# A helical minibinder against the ZYG-8 doublecortin domain

The starting design was a 73-residue minibinder whose first two helices lay against the doublecortin domain of the *Caenorhabditis elegans* serine/threonine-protein kinase ZYG-8. Every structure and outcome here was computed, and nothing was measured in a laboratory.

Target: KRLRFYRNGDQYFKGIQYALQSDRVKSMQPLMEDLMKTVICDSTALPHGIRHIFTIDGAQRITSVDQFEDGGGYVCSSTDAFKPVDYS

Starting design: SEEDQEEYFQPLRDYAFDRVKERNGGKMDVPLYMEVIRRIHRYVRERAERGEPQPSIEEAKAEIDRIIDELLQ

Predicted starting complex, target first:
Amino acid sequence: KRLRFYRNGDQYFKGIQYALQSDRVKSMQPLMEDLMKTVICDSTALPHGIRHIFTIDGAQRITSVDQFEDGGGYVCSSTDAFKPVDYS
Amino acid sequence: SEEDQEEYFQPLRDYAFDRVKERNGGKMDVPLYMEVIRRIHRYVRERAERGEPQPSIEEAKAEIDRIIDELLQ
Repeated sequence: KRLRFYRNGDQYFKGIQYALQSDRVKSMQPLMEDLMKTVICDSTALPHGIRHIFTIDGAQRITSVDQFEDGGGYVCSSTDAFKPVDYS
Repeated sequence: SEEDQEEYFQPLRDYAFDRVKERNGGKMDVPLYMEVIRRIHRYVRERAERGEPQPSIEEAKAEIDRIIDELLQ
């Protein structure tokens, strides 16, 4: 699956593409670790790293890698408070 | 440029992540990692503000190790 990840509240960050390799990444922890090594993990935008991942509309918190949809956009957050900005 | 900054900082993020994990018994310590990243960015920025050359990757990795040691005291 090809995914795009944004930062909570940061409408100017254009997102990063991530290729979900289901044979290697089987749970949320290794996925979050992969993302924390990328440019998305900025100390101002994500002061506590990635603690939550939301659907781009903020309606759901993703808790399993099976919930990701191919071509989907998602928002990484240090807090549980989703900020609805224009991510795309 | 943003591309030049990414080429420089990506290996430093990789190094910091691995070193923090090693120092924490193979488990990631996210608060420590985030603080190390914050401090290495500040270190590089402050050198540029003083008109000094950007530290080499090797110098920056050594500074990451010093930051980790300091934070774990």

The site comprised a target helix bearing Glu33, Met36 and Lys37, and the loop after it. On binder helix 1, Gln10 and Arg13 hydrogen-bonded to the backbone of target Lys37, and Arg13 also rested on target Thr38. Binder Phe17 lay across target Glu33 and Lys37, while binder Lys21 formed a salt bridge with that glutamate.

On binder helix 2, Val30 touched target Met36, and Tyr33 hydrogen-bonded to that methionine's backbone. Binder Met34 nestled among target Cys41, Ser43 and Gly49, and binder Arg38 leaned on the same serine.

## D14I and R38A

Predicted affinity rose with D14I and R38A. Binder Asp14 had grazed target Lys37, whereas Ile14 made no lasting contact, and Ala38 kept only a trace of the arginine's packing on target Ser43. Binder Arg13 gained a hydrogen bond to the backbone of target Thr38. The replaced residues' own contacts did not explain the gain. This mutant became the current lead.

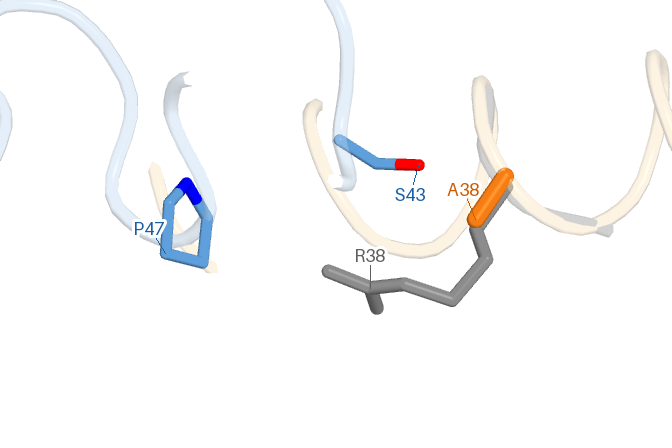
R38A beside target Ser43 and Pro47, with the old side chain gray, the new one orange and target residues blue. Here and below, any dashes link polar atoms that lie close in one sampled model; the text counts only contacts that most of the models share.

## Q10D and F17D

Together, Q10D and F17D were predicted to be severely damaging. Binder Gln10 and Phe17 had both engaged the target helix, and the mutant could not be placed reliably. Aspartate is short and a poor helix former, and at position 17 it may also have been repelled by target Glu33.

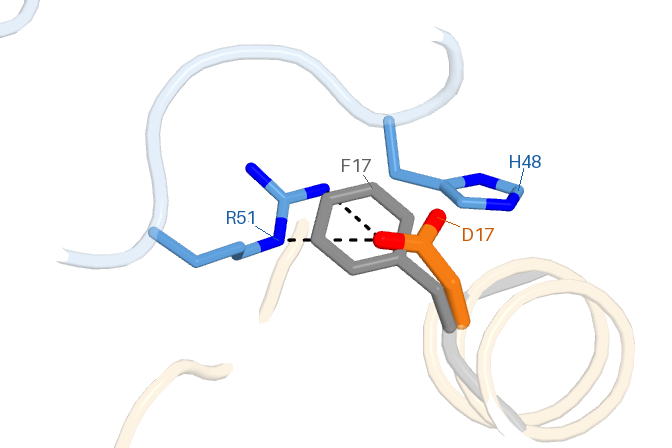
F17D, with the old binder laid onto the new pose, near target His48 and Arg51.

## R13K and A38R

The pair R13K and A38R was predicted to be tolerated, leaving the current lead unchanged. Binder Lys13 kept arginine's hydrogen bond to the target backbone at Thr38, exchanged the one at Lys37 for Cys41, and stopped packing against Thr38 and Val39. Restored binder Arg38 met target Ser43 and bonded to the backbone of target Pro47. Both replacements may have been neutral, or their effects may have cancelled.

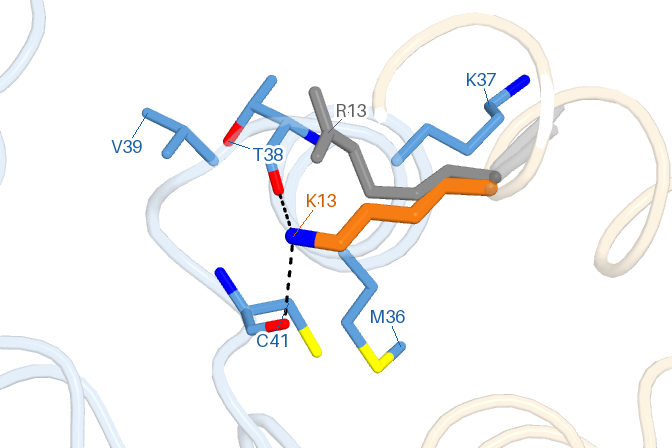
R13K with target Met36, Lys37, Thr38, Val39 and Cys41.

## I37L and A38R

The modelled interface improved with I37L and A38R. Binder Ile37 had made no stable contact, but Leu37 brushed target Cys41. Binder Arg38 again reached further than alanine, lying against target Ser43 and bonding to the backbone of target Pro47. That bond and leucine's preference for helices were both plausible contributors. Both replacements were carried forward.

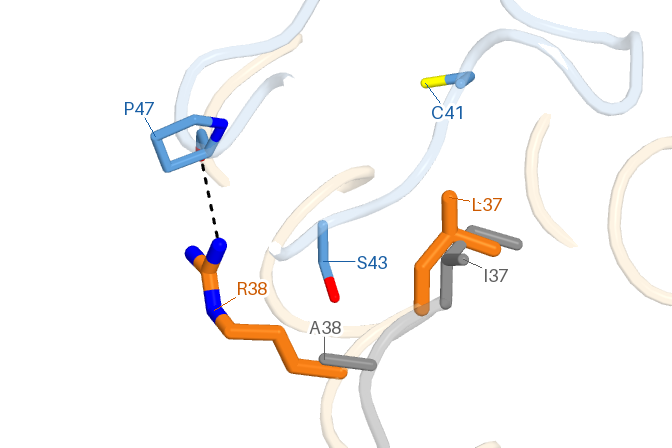
A38R and I37L near target Cys41, Ser43 and Pro47.

## F17Q and V30T

With F17Q and V30T, predicted affinity fell. Binder Gln17 still lay on target Glu33 and Lys37, adding a bond to the glutamate's backbone, and binder Thr30 still met target Met36. Among other shifts, binder Gln10 lost its hydrogen bond and binder Tyr33 its packing on Met36. The more polar side chains probably covered this patch less well.

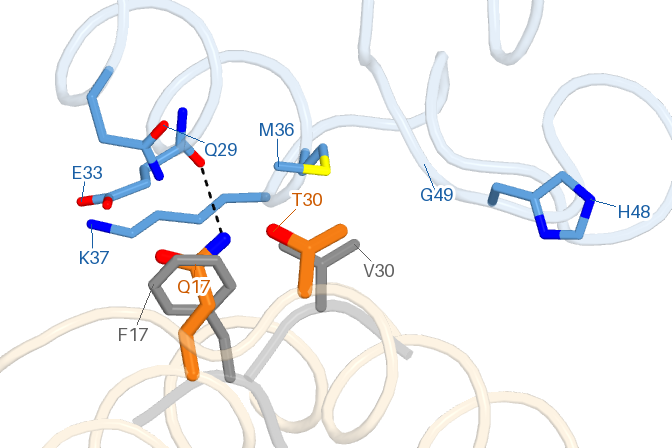
F17Q and V30T with target residues including Glu33, Met36 and Lys37.

## F17W and V30N

The predicted effect of F17W and V30N was strongly negative. Binder Trp17 kept phenylalanine's partners and spread onto target Met36, which binder Asn30 touched as valine had. Binder Met34 met more of the loop, but the binder lost the Lys21 salt bridge and the Arg38 hydrogen bond. The larger ring or the polar amide may have shifted how the helices sat.

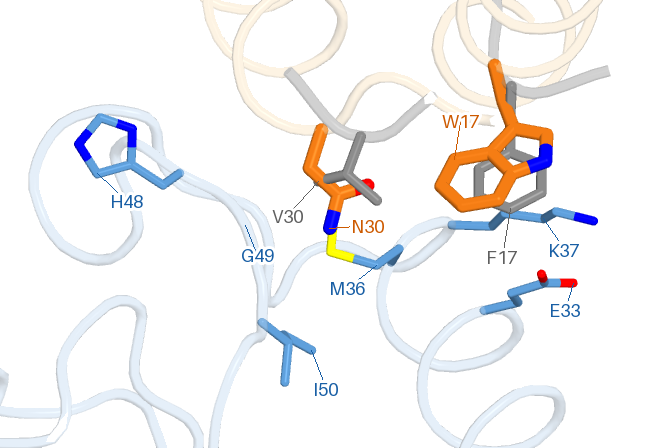
F17W and V30N with target Glu33, Met36, Lys37 and His48 to Ile50.

## F17H and R38F

The modelled interface deteriorated under F17H and R38F. Binder His17 retained the packing on target Glu33 and Lys37, though with a smaller, more polar ring. Binder Phe38 only skimmed target Ser43 and could not supply arginine's hydrogen bond to target Pro47. Either change could have accounted for the decline.

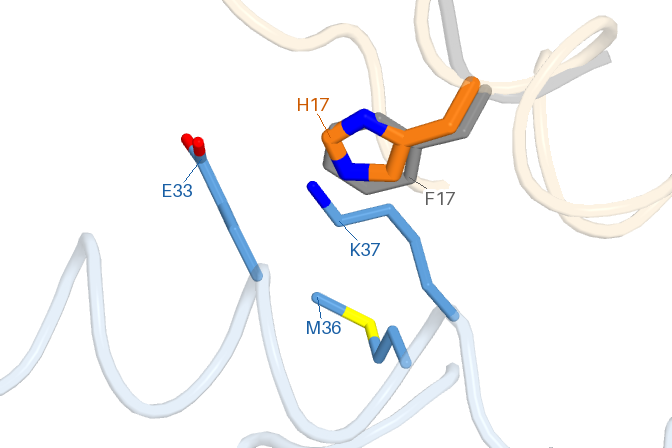
F17H against target Glu33, Met36 and Lys37.

## Q10A and A60G

Predicted affinity held steady with Q10A and A60G, and neither was kept. Binder Ala10 gave up the bond to the backbone of target Lys37, while position 60, on binder helix 3, had no lasting target contact before or after. The glutamine's bond thus seemed dispensable, although a new salt bridge from binder Asp18 to target Lys37 may have compensated.

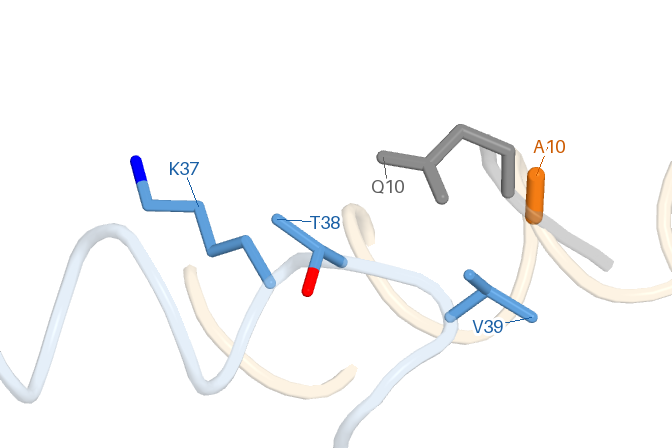
Q10A near target Lys37, Thr38 and Val39.

## R13Q and D18Q

Combining R13Q with D18Q made predicted affinity fall sharply. Binder Arg13 had packed against target Thr38 and bonded to its backbone, while binder Asp18 had only grazed target Lys37. No dependable pose emerged, so the mutant's contacts offered no explanation.

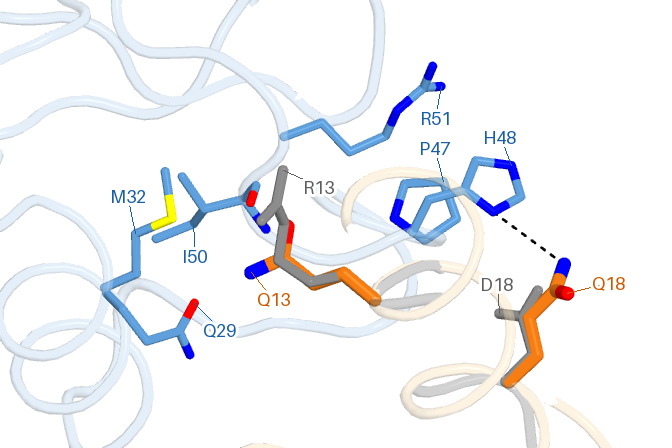
R13Q and D18Q, with the old binder laid onto the new pose, near target residues including Met32, Pro47 and His48.

## R13Q and R38N

The mutant carrying R13Q and R38N had lower predicted affinity. Binder Gln13 bonded to the target backbone at Thr38 and Cys41 but lacked arginine's packing on Thr38. Binder Asn38 scarcely reached target Ser43 and lost the bond to target Pro47. Arginine's length or charge probably mattered at one or both positions.

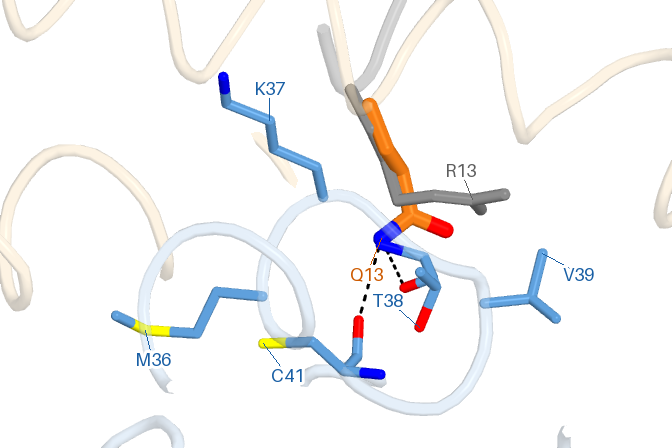
R13Q alongside target Met36 to Val39 and Cys41.

## Y33W and M34L

Y33W with M34L was predicted to be highly damaging. Binder Trp33 touched target Met36 and Cys41 but lost tyrosine's hydrogen bond to the Met36 backbone. Where binder Met34 had spanned target Cys41, Ser43, His48 and Gly49, leucine met only His48. Binder Arg13 also let go of target Thr38. A branched side chain may have fitted the loop less well than flexible methionine, though the tryptophan could equally have been responsible.

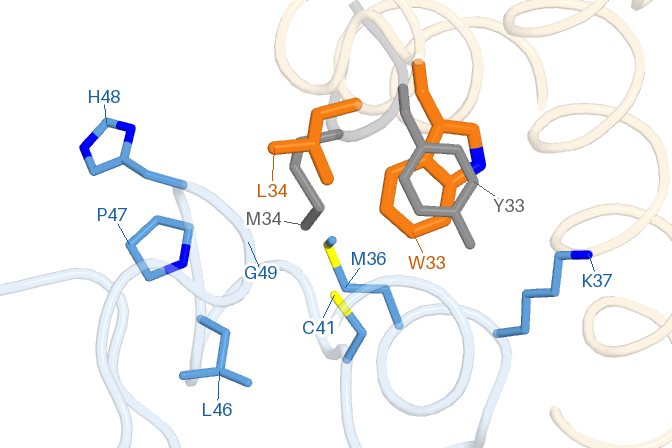
M34L and Y33W with target residues including Met36, Cys41 and His48.

## I14D and D18R

The predicted effect of I14D and D18R was negative. Binder Asp14 brushed target Lys37, as Ile14 did in the current lead, and binder Arg18 lost aspartate's faint contact with it. Such small contact changes explained little, although arginine near a lysine might have been electrostatically unfavorable.

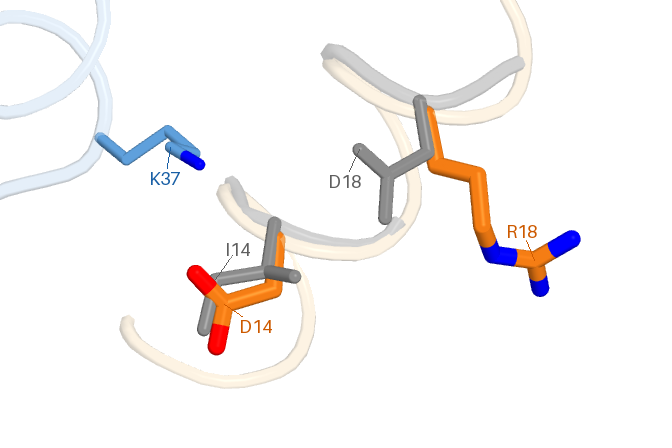
I14D and D18R around target Lys37.

## E6Y and M34Q

With E6Y and M34Q, the modelled interface deteriorated greatly. Binder Tyr6 rested on target Val39 as glutamate had. Binder Gln34 bonded to the target backbone at Cys41 and Leu46 but packed only against Cys41, and binder Val30 and Tyr33 stopped packing against target Met36. The new polar contacts, including a salt bridge from binder Arg13 to target Asp42, apparently did not repay the lost packing.

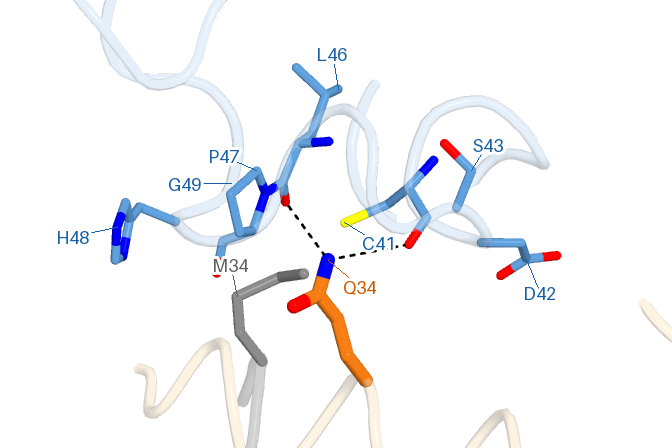
M34Q at target Cys41 to Ser43 and Leu46 to Gly49.

## I14D and D18A

Pairing I14D with D18A was predicted to be damaging. Binder position 14 still grazed target Lys37, binder Ala18 no longer did, and binder Met34 slipped off target His48. Both mutants restoring Asp14 had now declined, which suggested that isoleucine was preferable there despite its scant contact.

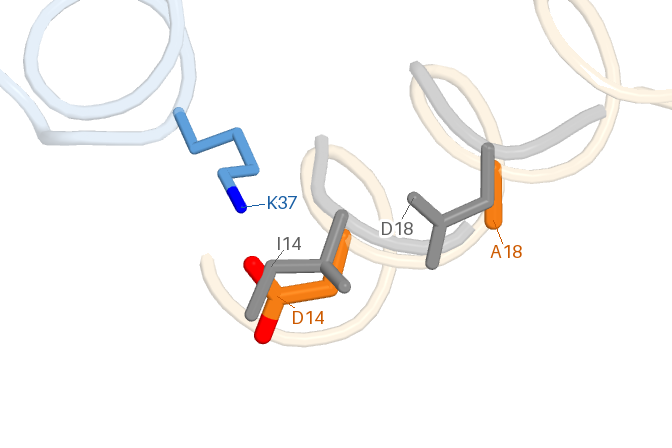
I14D and D18A beside target Lys37.

## Q10G and D18A

Predicted affinity rose slightly with Q10G and D18A. Binder Gln10 had bonded to the backbone of target Lys37 and binder Asp18 had brushed that residue, whereas neither successor held a contact, so the contacts did not explain the gain. Alanine's acceptability at position 18 pointed further to Asp14 as the preceding mutant's liability. This mutant became the current lead.

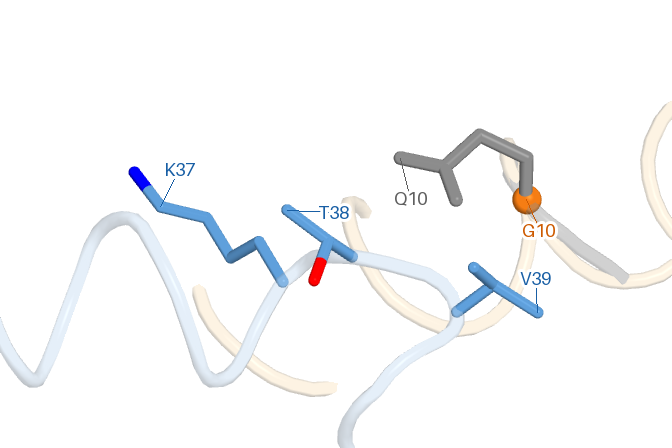
Q10G near target Lys37, Thr38 and Val39.

## F17R and R38N

F17R and R38N had a strongly negative predicted effect, and the mutant's position on the target was uncertain. The binder had given up both the ring covering target Glu33 and Lys37 and the arginine reaching target Ser43 and Pro47, plausibly weakening the hold of both helices at once.

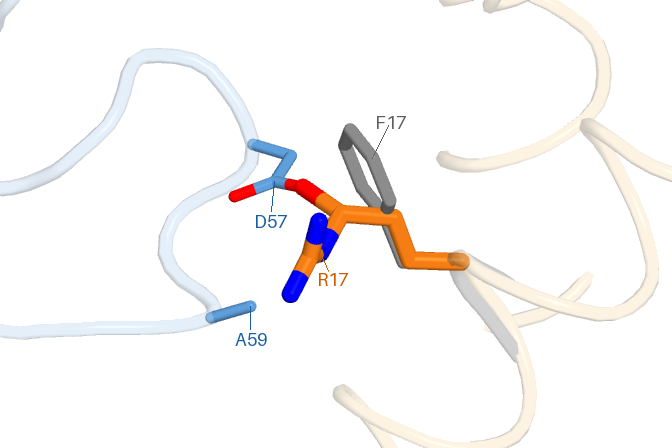
F17R, with the old binder laid onto the new pose, near target Asp57 and Ala59.

## The resulting design: Q10G, D14I, D18A and I37L

The best design overall carried Q10G, D14I, D18A and I37L, with binder Arg38 restored. Its interface was modelled with confidence, and its predicted binding was far better than the starting design's.

Final design: SEEDQEEYFGPLRIYAFARVKERNGGKMDVPLYMEVLRRIHRYVRERAERGEPQPSIEEAKAEIDRIIDELLQ

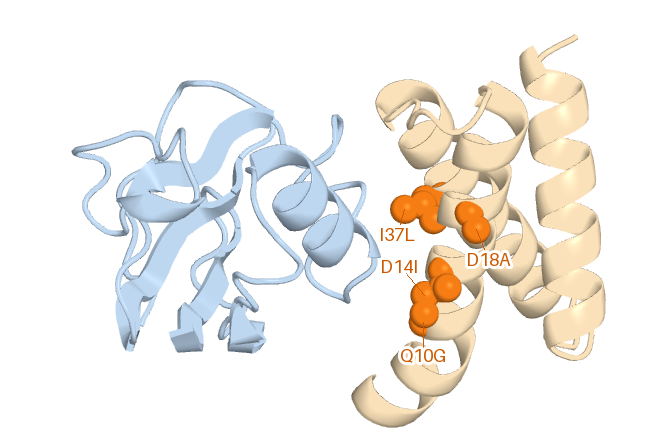
The final complex, with the target pale blue, the binder pale orange and side chains that differ from the start as orange spheres.

## What the predictions favored

The predictions favored keeping the central contacts and adjusting their margins. Against the target helix, they preferred binder Phe17 over target Glu33 and Lys37, with nonpolar Val30 and hydrogen-bonding Tyr33 from the binder at target Met36. Binder Lys21 supplied a salt bridge but was never varied. Against the target loop, they preferred flexible, nonpolar Met34 and long, positive side chains at binder positions 13 and 38 that could bond to exposed backbone.

At the binder's margins, Ile14 and Leu37 accompanied gains, and positions 10 and 18 accepted small residues. The changes to avoid were polar, charged or bulkier substitutes for Phe17, polar residues at 30, tryptophan at 33, leucine or glutamine at 34, glutamine at 13, asparagine or phenylalanine at 38, and aspartate at 14. Because replacements always came in pairs, each of these preferences remained an inference.